# Recognizing an acid-rimmed hydrophobic patch on an LPD16 domain-containing protein

A surface that mixes hydrophobic side chains with carboxylates poses a chemical problem. A binder has to cover the nonpolar groups while leaving the neighbouring charges either water or a suitable partner. Such a site, on an LPD16 domain-containing protein from an uncultured Oscillibacter species, was the target of a 67-residue minibinder.

Target sequence: AEQAAWKIGWNAYLAVECGAGHWDYHLYDEKFNETKSGELEVVGCSINEVRDMVLFENKLERRSMTPTDHGMLMEKAAMREQEAQAEKRESVLGQLSALKSGQKDKPSPAPEKKHREESR

Starting binder sequence: SRELEELLEFMARLVRERLASNQGELSDEEIVERFAQRARHLGKSAGLNFSEEEAKDRVRAIMRALQ

Predicted complex (target, then binder):
Amino acid sequence: AEQAAWKIGWNAYLAVECGAGHWDYHLYDEKFNETKSGELEVVGCSINEVRDMVLFENKLERRSMTPTDHGMLMEKAAMREQEAQAEKRESVLGQLSALKSGQKDKPSPAPEKKHREESR
Amino acid sequence: SRELEELLEFMARLVRERLASNQGELSDEEIVERFAQRARHLGKSAGLNFSEEEAKDRVRAIMRALQ
Repeated sequence: AEQAAWKIGWNAYLAVECGAGHWDYHLYDEKFNETKSGELEVVGCSINEVRDMVLFENKLERRSMTPTDHGMLMEKAAMREQEAQAEKRESVLGQLSALKSGQKDKPSPAPEKKHREESR
Repeated sequence: SRELEELLEFMARLVRERLASNQGELSDEEIVERFAQRARHLGKSAGLNFSEEEAKDRVRAIMRALQ
């Protein structure tokens, strides 16, 4: 399938892919976080025309654009997304731990035992 | 307006590039029809609402100016 990618200035990347009956695009910041994505259902476009329409819609300058490797961009974006999901899971676990610590203010007569922990 | 001027300049560039590469693949009316659709799409993004016929007339004007 036809695909291409570009670095736009110092702070953005664009990836474009031809799908079945439409074009997909993804925009990323300089740290490879996805900032926007979408589809274009346009008939008879070349990939360069699709690129230019996406740049126009997003007020990005074509003249500061340079080609880059689509596969490497998508790999970096996937790695960044995986990191972001892990960060989100850790934050949720931290919030749950804080709530559990607050709930332990009540005495618990069942040790808890051996329980040595908190319960204990 | 500035938004309209920017859109028309962009559309003129798209049409010029297509005409340079078309090699008889699309007729003039097919180009008008497809590029009017693109102009309407991009215009909505910029807060400009064209009828289909207005968009076609603007593409026709661009093509005449480029020839």

On the target, a helix displayed Met53 and Phe56 among the acidic Glu49, Asp52 and Glu57. Beside it ran a strand and loop, from Glu39 to Ser46, and another loop supplied Arg62. The binder met this surface with two helices.

All structures and outcomes described here were computed, and remain predictions that no measurement has verified. Each round was judged against the current lead, the best design up to that point.

## Round 1: E6D and F10Q

Two substitutions were made in the binder's first helix, where Glu6 grazed target Phe56 and Phe10 lay against target Asp52, Met53 and Phe56. Together they were expected to weaken binding greatly, and the starting design remained the lead. The variant could not be placed reliably on the target. Loss of an aromatic ring from the hydrophobic patch was a plausible cause, but this round could not separate the substitutions.

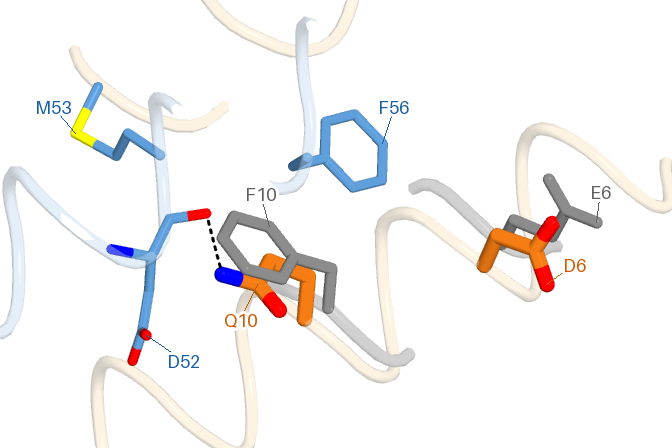
The binder's E6D and F10Q are shown with old side chains in gray, new ones in orange, and target Asp52, Met53 and Phe56 in blue. The close-ups each come from a single predicted structure, whose polar contacts are dashed; the text goes by what most predictions agree on, which may be fewer bonds.

## Round 2: E6M

Binder Glu6, at the fringe of target Phe56, was changed to methionine. Carrying E6M, the binder was predicted to attach about as firmly as before, and the substitution was not kept. Methionine also only brushed the ring, suggesting that hydrophobicity offered little at this distance.

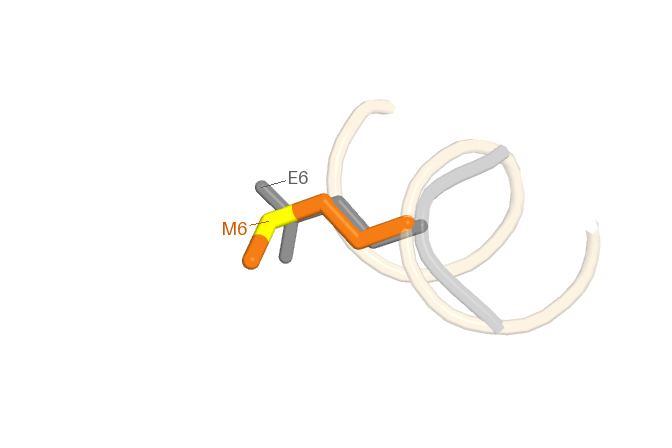
E6M is shown on the binder, with no target residue near enough to draw.

## Round 3: Q23P

Proline replaced Gln23, a binder loop residue with no lasting contact with the target. In a word, the prediction was better, and this design became the current lead. Pro23 made no steady contact either, so the interface did not explain the gain. Proline restricts the backbone and may have steadied the loop between the binding helices.

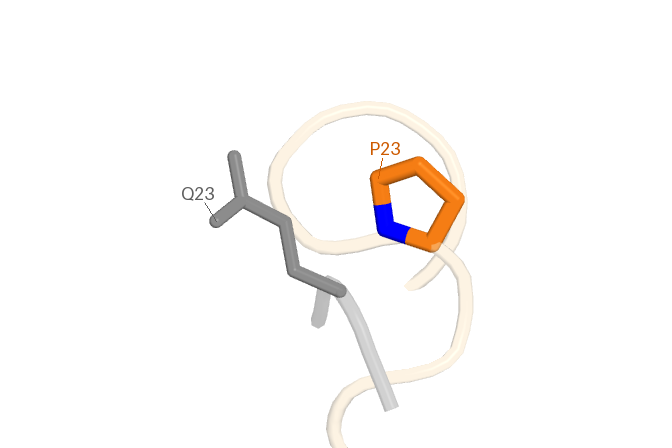
The binder's Q23P is shown without target residues, none being close by.

## Round 4: E6H

In the new lead, binder Glu6 lightly touched target Phe56 and Lys59. Its replacement by histidine was expected to weaken binding, and glutamate stayed. The imidazole rested more fully against target Phe56, which left the loss unexplained: a closer contact did not guarantee a better design.

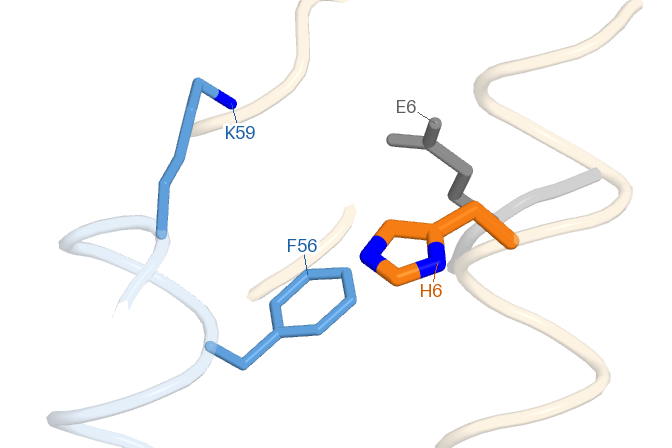
E6H is shown beside target Phe56 and Lys59.

## Round 5: L14M

Leu14, on the binder's first helix, lay against target Glu49 and was exchanged for methionine. With L14M the binder was predicted to hold more firmly, and the substitution joined Q23P in the lead. Met14 still met target Glu49 and also reached Met53, although binder Arg38 lost its hydrogen bond to the backbone of target Val43. The longer, unbranched chain probably reached nonpolar surface that leucine could not.

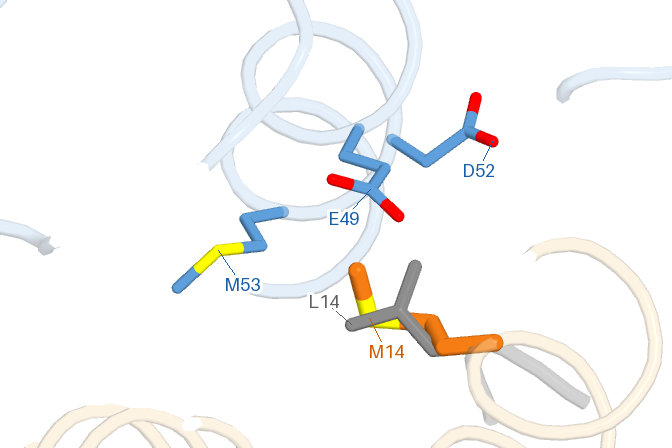
L14M is shown with target Glu49, Asp52 and Met53.

## Round 6: R38P and L42S

Proline and serine entered the binder's second helix together. Binder Arg38 had formed a salt bridge with target Glu49, hydrogen-bonded to the Gly44 backbone and touched Cys45 and Met53. Binder Leu42 had covered target Met53, Phe56 and Glu57. The computed verdict on the pair was better, and both were carried forward.

Pro38 sat against target Val42 and Met53, while Ser42 stayed in contact with target Phe56 and Glu57 and hydrogen-bonded to the latter. Elsewhere, binder Arg34 took up a hydrogen bond to the target's Gly44 backbone, binder Phe35 met target Glu49, and binder His41 met target Met53. Smaller side chains may have let the helix settle differently, outweighing the lost salt bridge and the usual cost of proline in a helix. Neither substitution could be credited alone.

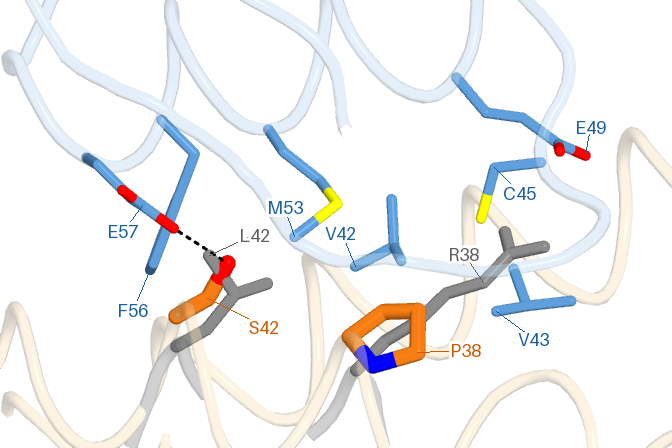
R38P and L42S are shown with target Val42, Val43, Cys45, Glu49, Met53, Phe56 and Glu57.

## Round 7: H41R

His41, on the binder's second helix, touched target Leu40 and Met53 and hydrogen-bonded to Glu57. H41R was expected to leave binding much as it was, and was not adopted. Arginine preserved the packing, formed a salt bridge with target Glu57 and bonded to the backbone of target Glu39. Binder Ser42, however, lost its hold on that same Glu57, so gains and losses may have cancelled.

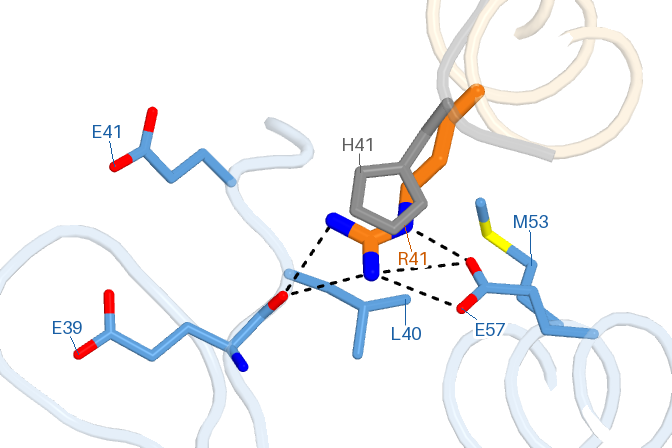
H41R is shown with target Glu39, Leu40, Glu41, Met53 and Glu57.

## Round 8: L7T

Binder Leu7, which leaned on target Phe56 from the first helix, became threonine. The modelled binder attached with about equal firmness, and the lead was unchanged. The shorter side chain scarcely reached the ring, and binder Ser42 again parted from target Glu57. Neither contact appeared essential.

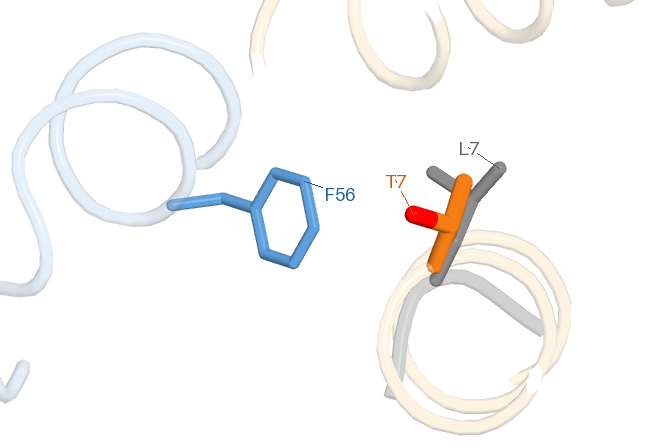
L7T is shown next to target Phe56.

## Round 9: E6D

Binder Glu6, still just touching target Phe56, was shortened to aspartate, this time alone. The prediction was best summed up as neutral, and Glu6 was retained. Aspartate made the same glancing contact. Although the lead had changed since round 1, this pointed to F10Q as the likely source of that earlier loss.

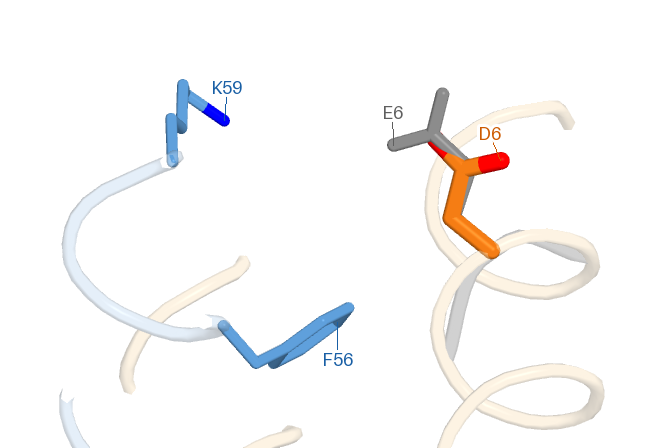
E6D is shown with target Phe56 and Lys59.

## Round 10: M14F

Phenylalanine replaced binder Met14, which spanned target Glu49 and Met53. M14F was expected to weaken binding severely, so methionine stayed. The ring touched the same residues, but the second helix's contacts shifted: binder Pro38 gained target Cys45, binder His41 gained target Val42, and binder Ser42 lost target Glu57. With leucine also inferior to methionine, the position seemed to suit a slender, flexible chain over a branched or rigid one.

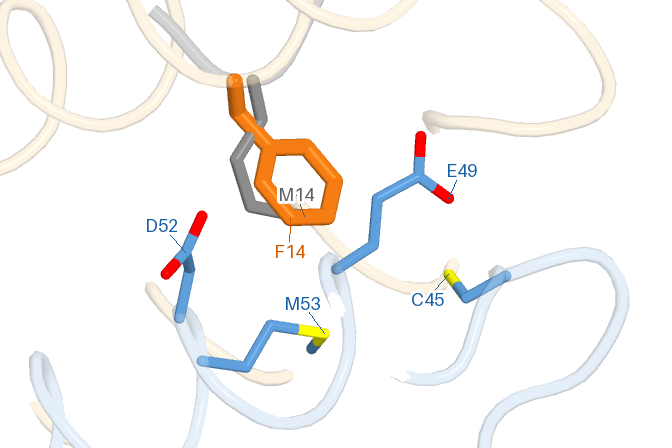
M14F is shown among target Cys45, Glu49, Asp52 and Met53.

## Round 11: Q37E

From the second helix, binder Gln37 hydrogen-bonded to the target backbone at Glu41 and Val43 and rested on Val42. Carrying Q37E, the binder was predicted to hold about equally well, and the lead stood. Glutamate, lacking the amide's donor group, only skimmed target Glu41 and Val42. A new backbone hydrogen bond between binder Ser42 and target Glu57 may have compensated, or the original bonds may have contributed little.

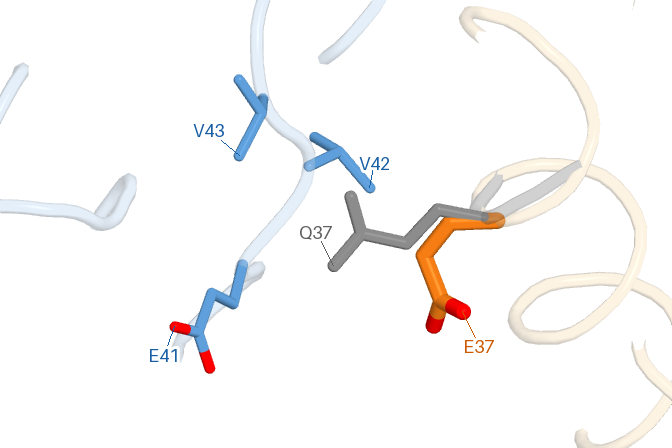
Q37E is shown alongside target Glu41, Val42 and Val43.

## Round 12: H41M

Methionine was tried in place of binder His41, the neighbour of target Leu40 and Met53 and a hydrogen-bond partner of Glu57. The computed effect was, in short, neutral, and histidine remained. Met41 lay against target Leu40, Val42 and Met53, while neither it nor binder Ser42 bonded to target Glu57. Added nonpolar contact apparently made up for the polar interactions.

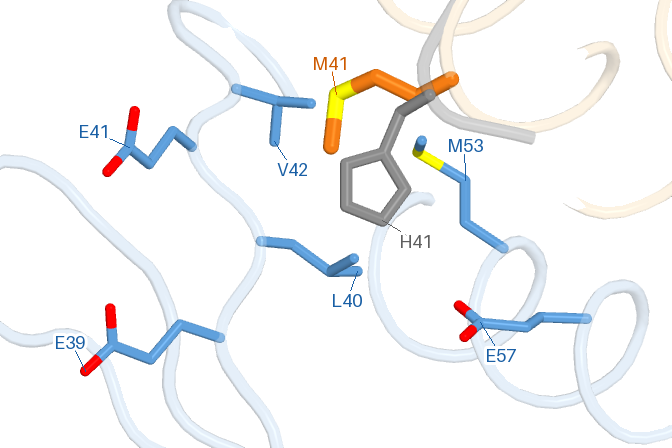
H41M is shown with target Glu39 through Val42, Met53 and Glu57.

## Round 13: R13K

Arg13, on the binder's first helix, lay against target Arg62 despite their like charges. Substitution with lysine was expected to make little difference to binding, and was not retained. Lys13 had no persistent target contact, so any relief from repulsion may have been offset by lost packing.

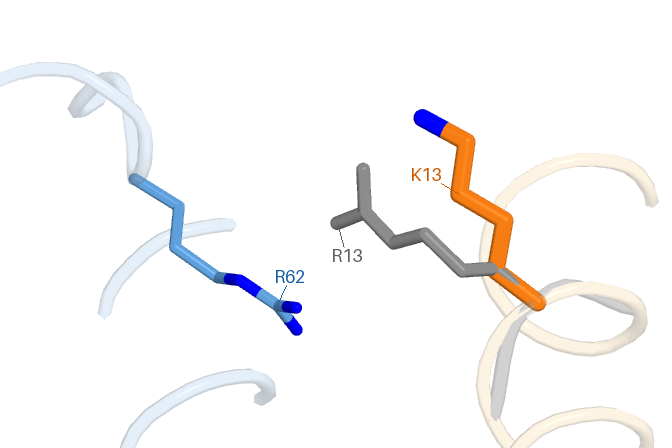
R13K is shown near target Arg62.

## Round 14: F10I

Binder Phe10, spread over target Asp52, Met53 and Phe56, was changed to isoleucine. This binder was predicted to attach less firmly and was set aside. Ile10 reached only target Phe56, and binder Gln37 lost its bond to the target's Val43 backbone. Binder Met14, Pro38 and His41 picked up target Asp52, Cys45 and Val42, respectively. Those additions seemingly could not replace the broad face of the phenyl ring.

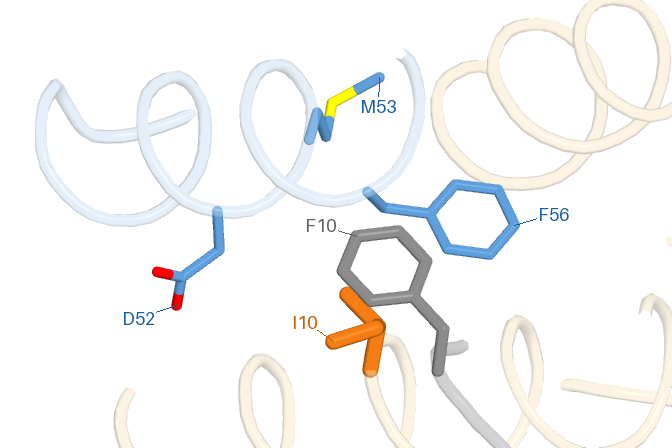
F10I is shown with target Asp52, Met53 and Phe56.

## Round 15: F35D

Aspartate replaced Phe35, which rested on target Glu49 from the binder's second helix. Put briefly, the prediction was far worse, and the lead kept phenylalanine. Asp35 set a negative charge beside that glutamate. Binder Met14 lost target Met53, and binder Arg18 and Gln37 lost bonds to the target backbone at Gly44 and Glu41, although new packing arose on target Val43 and Cys45. Repulsion probably compounded the loss of the ring.

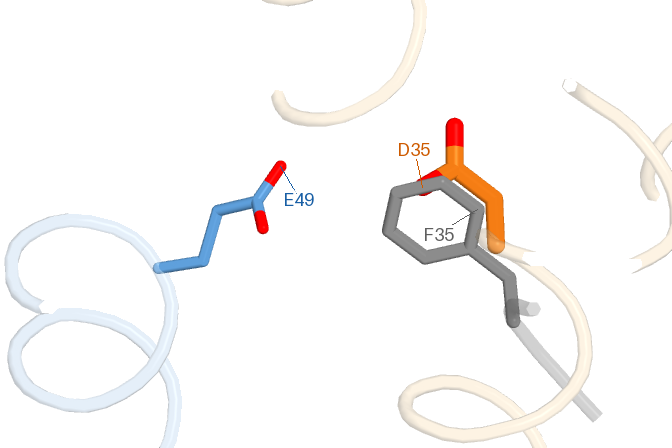
F35D is shown beside target Glu49.

## Round 16: R13H

Binder Arg13, in its like-charged pairing with target Arg62, was next changed to histidine. R13H was expected to leave binding essentially unaltered, and arginine stayed. His13 touched target Arg62 and hydrogen-bonded to both it and Asp52. Meanwhile, binder Glu17 lost its salt bridge to target Arg62 but escaped the like charge of Asp52. This polar edge seemed to allow several comparable arrangements.

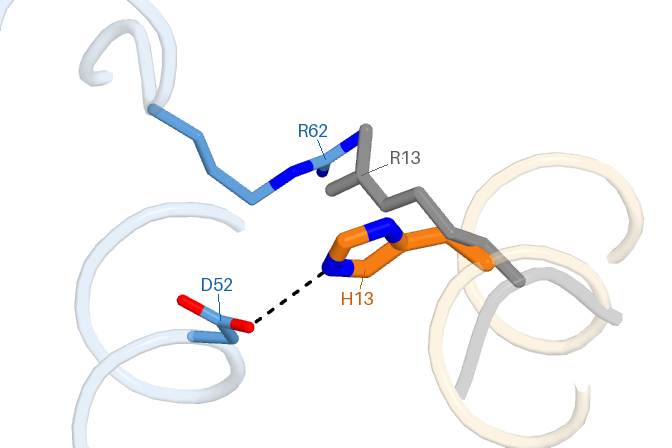
R13H is shown with target Asp52 and Arg62.

## Round 17: F10W and Q37Y

Larger aromatic residues replaced binder Phe10, which covered target Asp52, Met53 and Phe56, and binder Gln37, which engaged the target loop from Glu41 to Val43. With both substitutions, the modelled binder held far less firmly, and neither was kept.

Trp10 maintained the packing and bonded to the backbone of target Asp52, whereas Tyr37 touched target Val42 without the former hydrogen bonds. Binder Ala46 gained target Phe56, but binder Met14 and Ser42 no longer nestled against target Met53 and Glu57, respectively. Added bulk may have disturbed the fit, though the cost could not be assigned to either substitution.

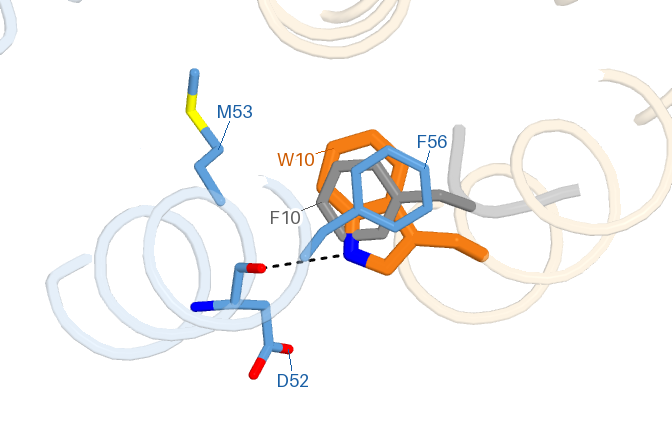
F10W is shown with target Asp52, Met53 and Phe56.

## Round 18: S42Y

Binder Ser42, which touched target Phe56 and hydrogen-bonded to Glu57, became tyrosine. The computed verdict was much worse, and serine was retained. Tyr42 contacted target Met53, Phe56 and Glu57 and bonded to the Met53 backbone. However, binder His41 lost target Met53 and Glu57, and binder Ser45 also lost that glutamate. The large ring probably made its contacts at its neighbours' expense.

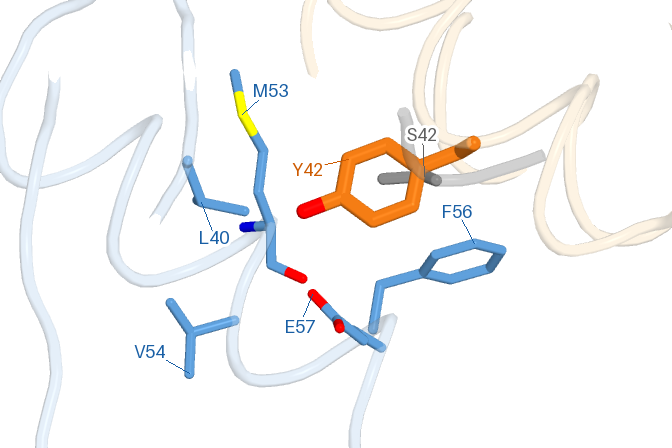
S42Y is shown with target Leu40, Met53, Val54, Phe56 and Glu57.

## Round 19: F35N

Binder Phe35, lying against target Glu49, was replaced by uncharged asparagine. F35N was expected to weaken binding, and was not adopted. Asn35 had no stable target contact. Binder Arg34 lost target Gly44 and binder Gln37 lost its bond to target Glu41, while binder His41 gained target Val42. The milder loss than with aspartate suggested that removing the ring and adding a negative charge carried separate costs.

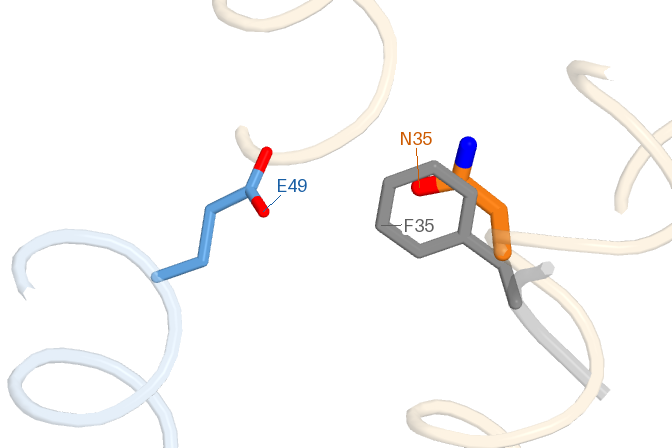
F35N is shown with target Glu49.

## The design carrying Q23P, L14M, R38P and L42S

The best design overall was the lead established in round 6. It was predicted to be far better than the starting binder, and its interface was modelled with confidence.

Final binder sequence: SRELEELLEFMARMVRERLASNPGELSDEEIVERFAQPARHSGKSAGLNFSEEEAKDRVRAIMRALQ

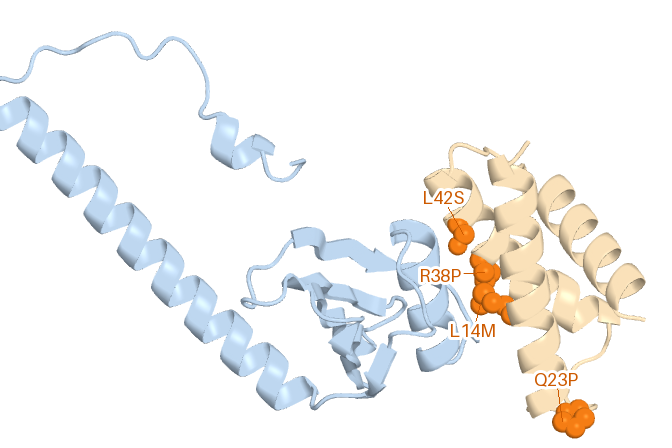
The whole final complex is shown with the target in pale blue, the binder in pale orange, and side chains that differ from the start as orange spheres.

## What the target asked of a binder

The predictions favored closely fitted nonpolar coverage of the target helix. On the binder, this meant phenylalanine at position 10 over target Met53 and Phe56, flexible methionine at 14 across target Glu49 and Met53, and phenylalanine at 35 against target Glu49. They also favored the binder's compact Pro38 and Ser42, as a pair, and proline at loop position 23, away from the interface.

Around this centre, binder Glu17 and Arg18 paired with target Arg62 and Glu49, and binder Arg18 and Arg34 bonded to the target's Gly44 backbone, although these binder positions were never varied. Binder positions 7, 13, 37 and 41 accepted the single substitutions tried without clear gain, and position 6 tolerated methionine or aspartate but not histidine.

The predictions argued against giving up the binder's phenyl ring at 10 or 35, placing an acid at 35 beside target Glu49, or putting a bulky aromatic residue at binder position 14 or 42. A new contact was best judged together with what it cost the neighbouring residues.